Client: The target is the HTH-type transcriptional regulator CmtR: MARLGKALADPTRCRILIALLEGPEYPARLAERLDLTRSNVSNHLACLRGCGLVVGVGEGRQTRYEIADRRLARAIDDLLGVVLAVDSGAPCLDDEPGGAC

The starting design is a 70-residue minibinder: SHESERIKMLYSRVFNNLSEFWEDNGPDALSAEMKQSLVEILEGILAKTPDSEKEIKRLIRDIIALIKAN

Where do they meet?

Consultant: Two binder helices and their connecting loop face a mostly helical site. The target offers nonpolar residues, including Leu4, Leu8, Leu53, Leu72, Ala75, Leu79 and Val82, alongside charged Asp69, Arg71, Arg74 and Asp78. All structures and outcomes here are computed predictions, plausible but unconfirmed by measurement.

Client: What happens on changing leucine 18 to lysine? It sits in the binder's first helix, against target Ala75.

Consultant: That is expected to hurt badly. The candidate has no reliable predicted placement on the target, probably because a charge is costly against such a nonpolar spot. The starting sequence remains the working design.

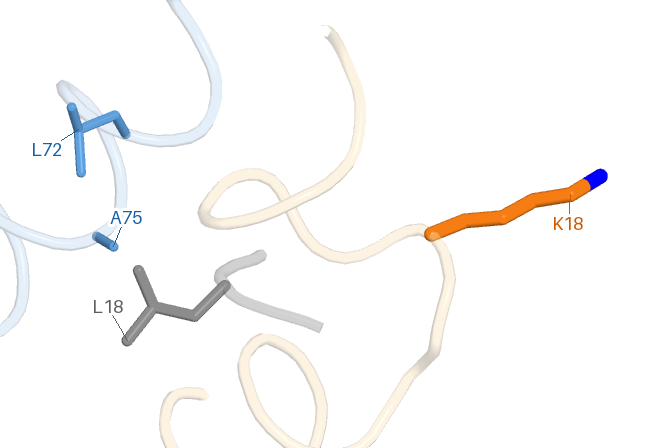
Leucine 18 to lysine, overlaid on the earlier pose, with the old side chain gray, the new one orange, and target Leu72 and Ala75 blue. Throughout, dashed lines are the polar contacts of just the one model drawn; some don't hold up in repeat predictions, and the text doesn't count them.

Client: And glutamate 33 to arginine, in the second helix? The glutamate rests on target Met1.

Consultant: The predicted effect is neutral, so Glu33 stays. The binder shifts: its Arg33 and Met34 meet target Cys51, while its Ser37 leaves target Leu4. Those gains and losses may cancel.

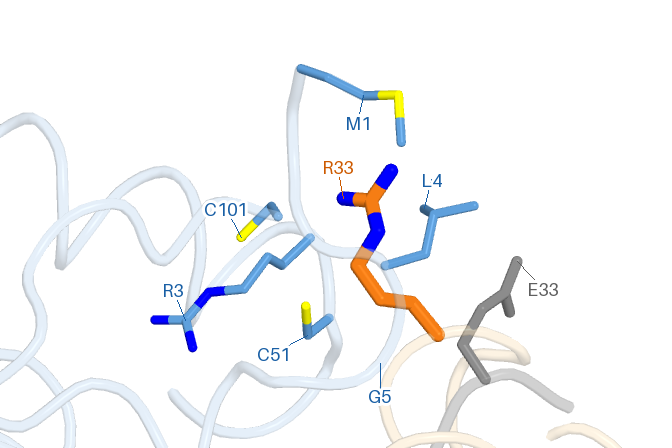
Glutamate 33 to arginine, with target Met1, Leu4 and Cys51.

Client: Back at the contact with target Ala75, what about leucine 18 to arginine?

Consultant: The predicted effect is strongly negative, and Leu18 stays. No dependable arrangement of the complex emerges. Like lysine, arginine has a long aliphatic stem, but its charged tip presumably needs water or a partner that alanine cannot supply.

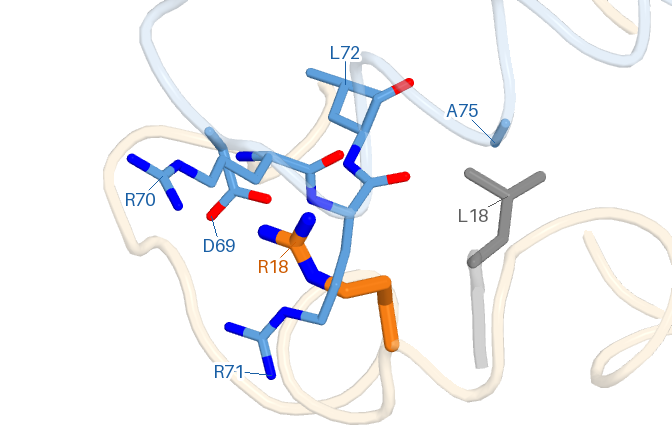
Leucine 18 to arginine, overlaid on the earlier pose, with target Arg71, Leu72 and Ala75.

Client: One candidate pairs glutamate 3 to histidine with methionine 34 to phenylalanine. Glu3, in the first helix, has no steady partner; Met34, in the second, touches target Leu4, Leu53 and Ile76.

Consultant: Together they are expected to help, and both enter the working design. Phe34 keeps those contacts and adds target Cys51, while His3 grazes target Leu93. A rigid ring may fill this nonpolar patch better than flexible methionine, though the pairing leaves the credit unassigned.

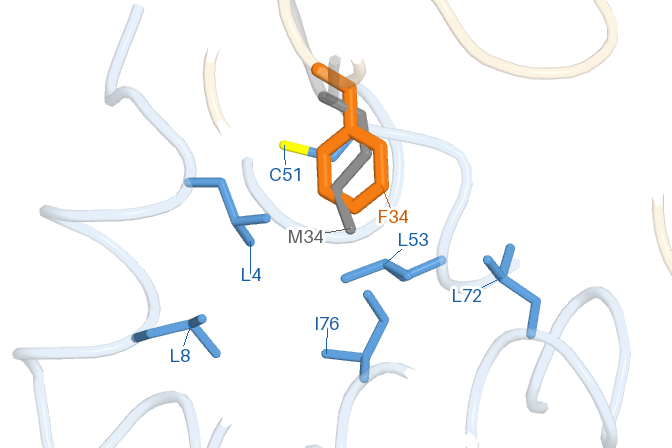
Methionine 34 to phenylalanine, with target Leu4, Cys51, Leu53 and Ile76.

Client: Given that light touch on target Leu93, how does histidine 3 to lysine fare?

Consultant: Little change is expected, so His3 remains. Lys3 finds no steady partner. Elsewhere, binder Asn17 meets target Arg74, and binder Arg13 comes near that same positive charge. Position 3 seems peripheral, which hints that Phe34 matters more in the previous pair.

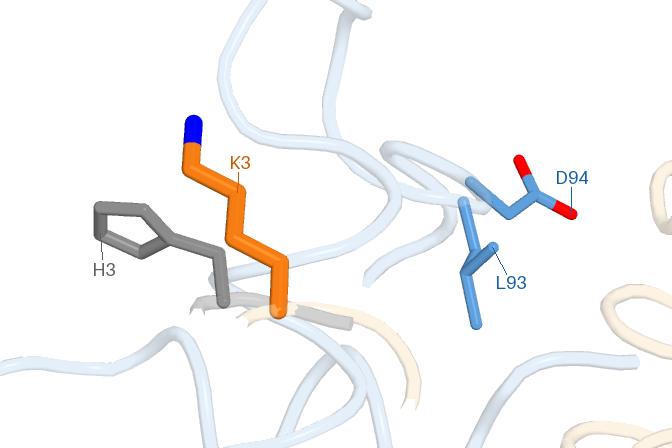
Histidine 3 to lysine, with target Leu93 and Asp94.

Client: What about valine 14 to isoleucine? This first-helix valine lies against target Ala75, Asp78 and Leu79.

Consultant: The predicted effect is positive, and Ile14 joins the working design. It contacts target Asp78 and Leu79, though no longer Ala75. With no new partner, the likely explanation is a snugger fit from the extra carbon on a similarly branched side chain.

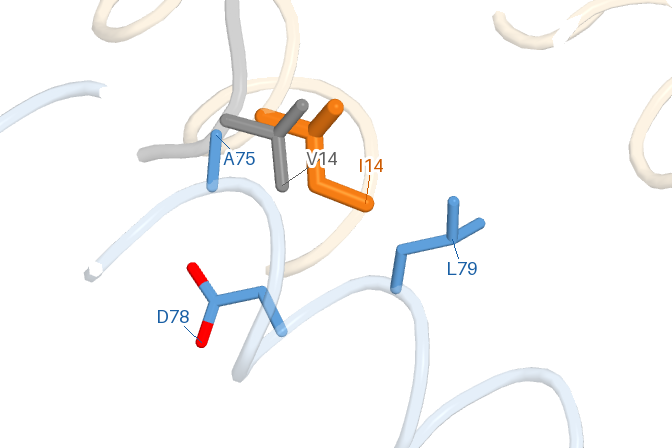
Valine 14 to isoleucine, with target Ala75, Asp78 and Leu79.

Client: Suppose leucine 30 to tryptophan comes with serine 37 to isoleucine. Leu30, in the loop, leans on target Leu72; Ser37, in the second helix, just brushes target Leu4.

Consultant: This pair is expected to hurt, and neither edit is kept. Trp30 still meets target Leu72, Ile37 settles against target Leu4, and binder Glu20 gains a backbone hydrogen bond to target Arg71. Those contacts don't explain the loss, although the added bulk may fit awkwardly.

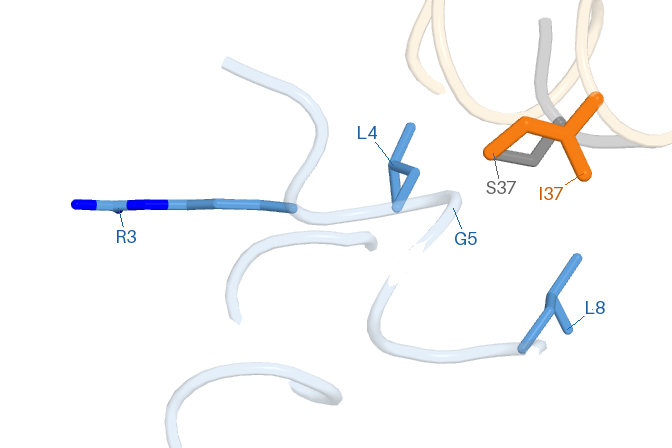
Serine 37 to isoleucine, with target Leu4, Gly5 and Leu8.

Client: And asparagine 25 to lysine? The asparagine, late in the first helix, hydrogen-bonds to target Asp69.

Consultant: It is expected to help, so the working design takes Lys25. The lysine lies near the like charge of target Arg71. Binder Arg13 gains packing against target Asp78, and binder Glu20 a backbone hydrogen bond to target Arg71. However, binder Asp24 approaches negative target Asp69, and binder Lys48 loses its salt bridge to target Asp87. Such mixed changes offer no clear explanation.

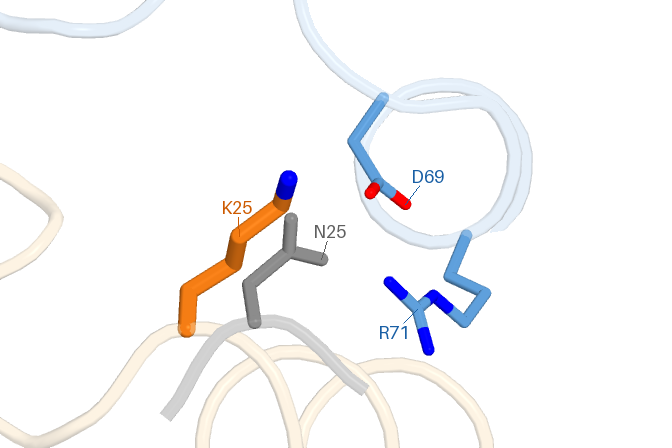
Asparagine 25 to lysine, with target Asp69 and Arg71.

Client: How about isoleucine 14 to tyrosine plus leucine 42 to lysine? Ile14 sits against target Asp78 and Leu79, and Leu42, in the second helix, lightly touches that same Leu79.

Consultant: The predicted effect is severely negative, and both are dropped. The binder has no convincing docked position. Tyrosine may be too large, or lysine may bring charge into nonpolar surroundings; either could be responsible.

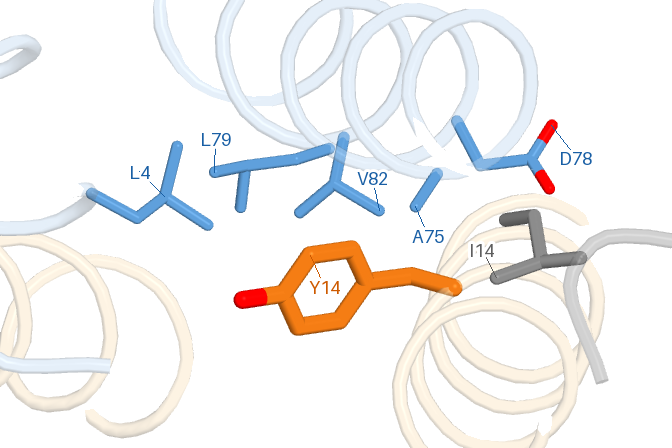
Isoleucine 14 to tyrosine, with target Ala75, Asp78, Leu79 and Val82.

Client: Binder Asp24, in the first helix, lies against target Arg71 and forms a salt bridge with it, but is also near target Asp69. What does aspartate 24 to tryptophan do?

Consultant: That edit is expected to hurt, so Asp24 stays. Trp24 still lies against the arginine, but the salt bridge disappears, as does binder Glu20's backbone hydrogen bond. Binder Lys25 moves from target Arg71 to Asp69. The lost polar bonds apparently outweigh the relief from like charges.

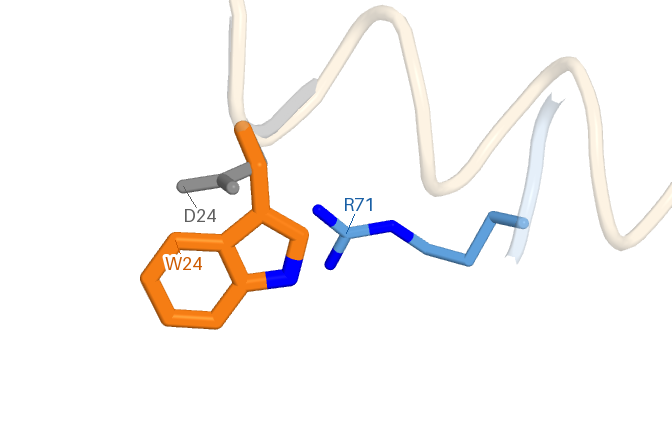
Aspartate 24 to tryptophan, with target Arg71 and the old binder overlaid on the new pose.

Client: What of glutamate 33 to serine with lysine 48 to leucine? Both are in the second helix, and neither currently has a steady target contact.

Consultant: For this pair the predicted effect is positive, and both go into the working design. Ser33 has no steady partner either, while Leu48 skims target Arg3 and Val86. A little extra nonpolar contact might contribute, but the evidence is thin and neither edit is isolated.

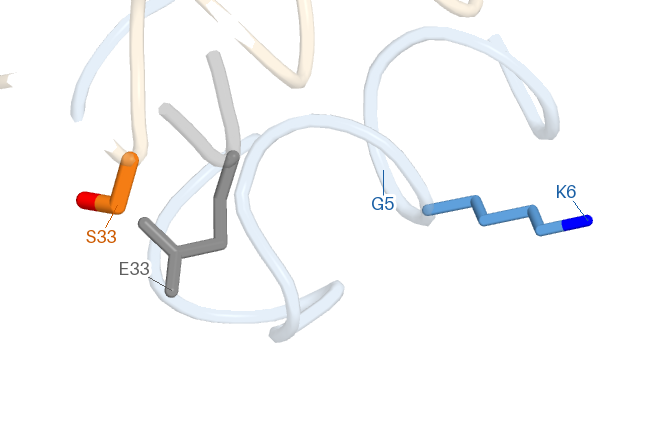
Glutamate 33 to serine, with target Gly5 and Lys6.

Client: In the binder's loop, Ser31 nestles against target Cys51, and their backbones share a hydrogen bond. What about serine 31 to tyrosine?

Consultant: It is expected to hurt a great deal, and Ser31 is retained. Tyr31 touches target Gly50 and Cys51, but the hydrogen bond is gone. The large ring probably keeps the two backbones from approaching properly.

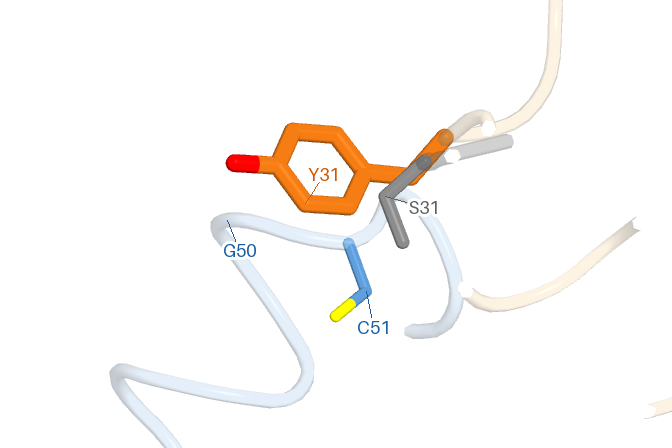
Serine 31 to tyrosine, with target Gly50 and Cys51.

Client: And isoleucine 14 to glutamate with leucine 42 to valine? Ile14 still meets target Asp78 and Leu79, and Leu42 grazes the latter.

Consultant: A large negative effect is predicted, so neither is adopted. No trustworthy placement is found. Glutamate would put a negative charge beside target Asp78, a plausible cause, though the shorter valine could also loosen the packing.

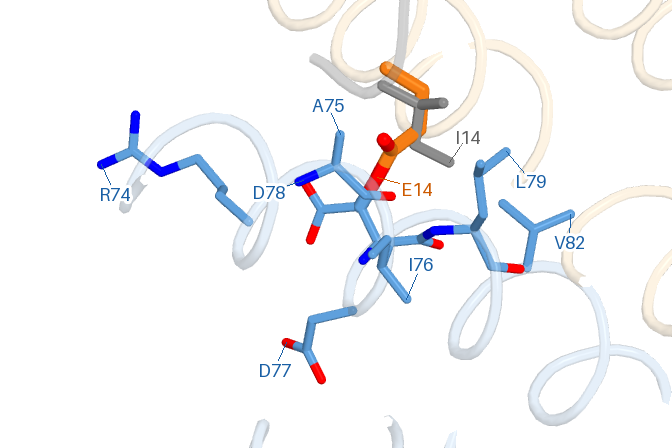
Isoleucine 14 to glutamate, with target Ala75, Asp78 and Leu79.

Client: Take isoleucine 14 to threonine with leucine 18 to valine. Between them, the old residues cover target Ala75, Asp78 and Leu79.

Consultant: These are expected to hurt greatly, and the working design is unchanged. The binder's position becomes uncertain. Both side chains shrink and one turns polar, which probably leaves the target helix poorly covered.

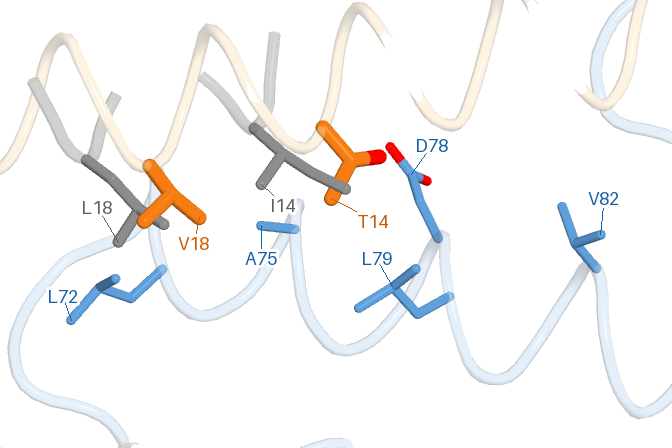
Isoleucine 14 to threonine and leucine 18 to valine, with target Leu72, Ala75, Asp78 and Leu79.

Client: What does serine 37 to isoleucine do alone? The serine now touches target Ala7 and hydrogen-bonds to its backbone.

Consultant: Its predicted effect is negative, so Ser37 stays. Ile37 meets target Leu8 instead and has no hydroxyl for that bond. Together with the earlier pair containing this edit, that suggests a small polar residue fits better here.

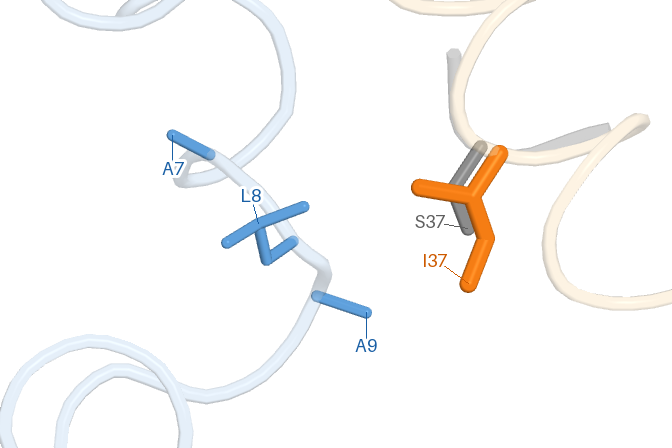
Serine 37 to isoleucine, with target Ala7, Leu8 and Ala9.

Client: How about tyrosine 11 to leucine with isoleucine 14 to alanine? Along the first helix, Tyr11 rests on target Val82, and Ile14 on target Asp78 and Leu79.

Consultant: The combination is expected to hurt substantially and is set aside. Leu11 keeps target Val82, while Ala14 touches target Ala75 and Leu79. Other contacts rearrange: binder Ile7 gains target Ala85, for example, while binder Glu20 loses its hydrogen bond and binder Leu30 leaves target Gly52. Alanine probably underfills its space, though losing the tyrosine ring may also matter.

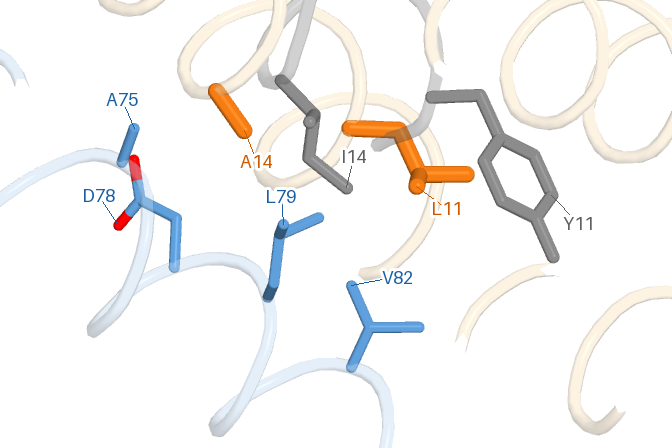
Isoleucine 14 to alanine and tyrosine 11 to leucine, with target Ala75, Asp78, Leu79 and Val82.

Client: Which design comes out best overall?

Consultant: The current working design: SHHSERIKMLYSRIFNNLSEFWEDKGPDALSASFKQSLVEILEGILALTPDSEKEIKRLIRDIIALIKAN

It carries glutamate 3 to histidine, valine 14 to isoleucine, asparagine 25 to lysine, glutamate 33 to serine, methionine 34 to phenylalanine and lysine 48 to leucine. Their combined predicted effect is strongly positive, and the interface is modelled with confidence.

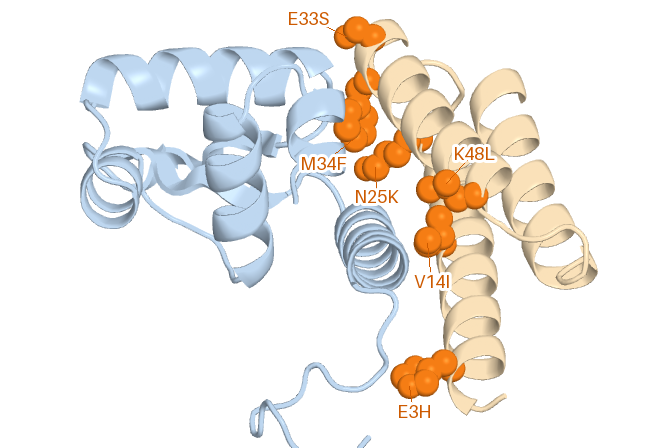
The whole final complex, with the target pale blue, the binder pale orange, and side chains that differ from the start as orange spheres.

Client: So what does this target want from a binder?

Consultant: The predictions favor a nonpolar center with medium-sized aliphatic side chains: binder Ile14 against target Asp78 and Leu79, and binder Leu18 against target Ala75. Binder Leu10 and Tyr11 extend that surface to target Val82, and binder Phe21 and Leu30 to target Leu72. An aromatic ring appears to suit binder position 34, which ends up against target Leu8 and Leu53.

Around that center, they favor small polar residues. Binder Ser31 and Ser37 hydrogen-bond to the target backbone at Cys51 and Ala7, and binder Asp24 pairs with target Arg71. The longer binder Arg13 adds a salt bridge to target Asp78. Lysine is favored at binder position 25 for unclear reasons, while positions 3 and 33 seem tolerant.

They disfavor positive charge at binder position 18 and bulky replacements at 24, 31 and 37. Charged, polar, aromatic or tiny residues at position 14 also look risky, although each appears only alongside another edit.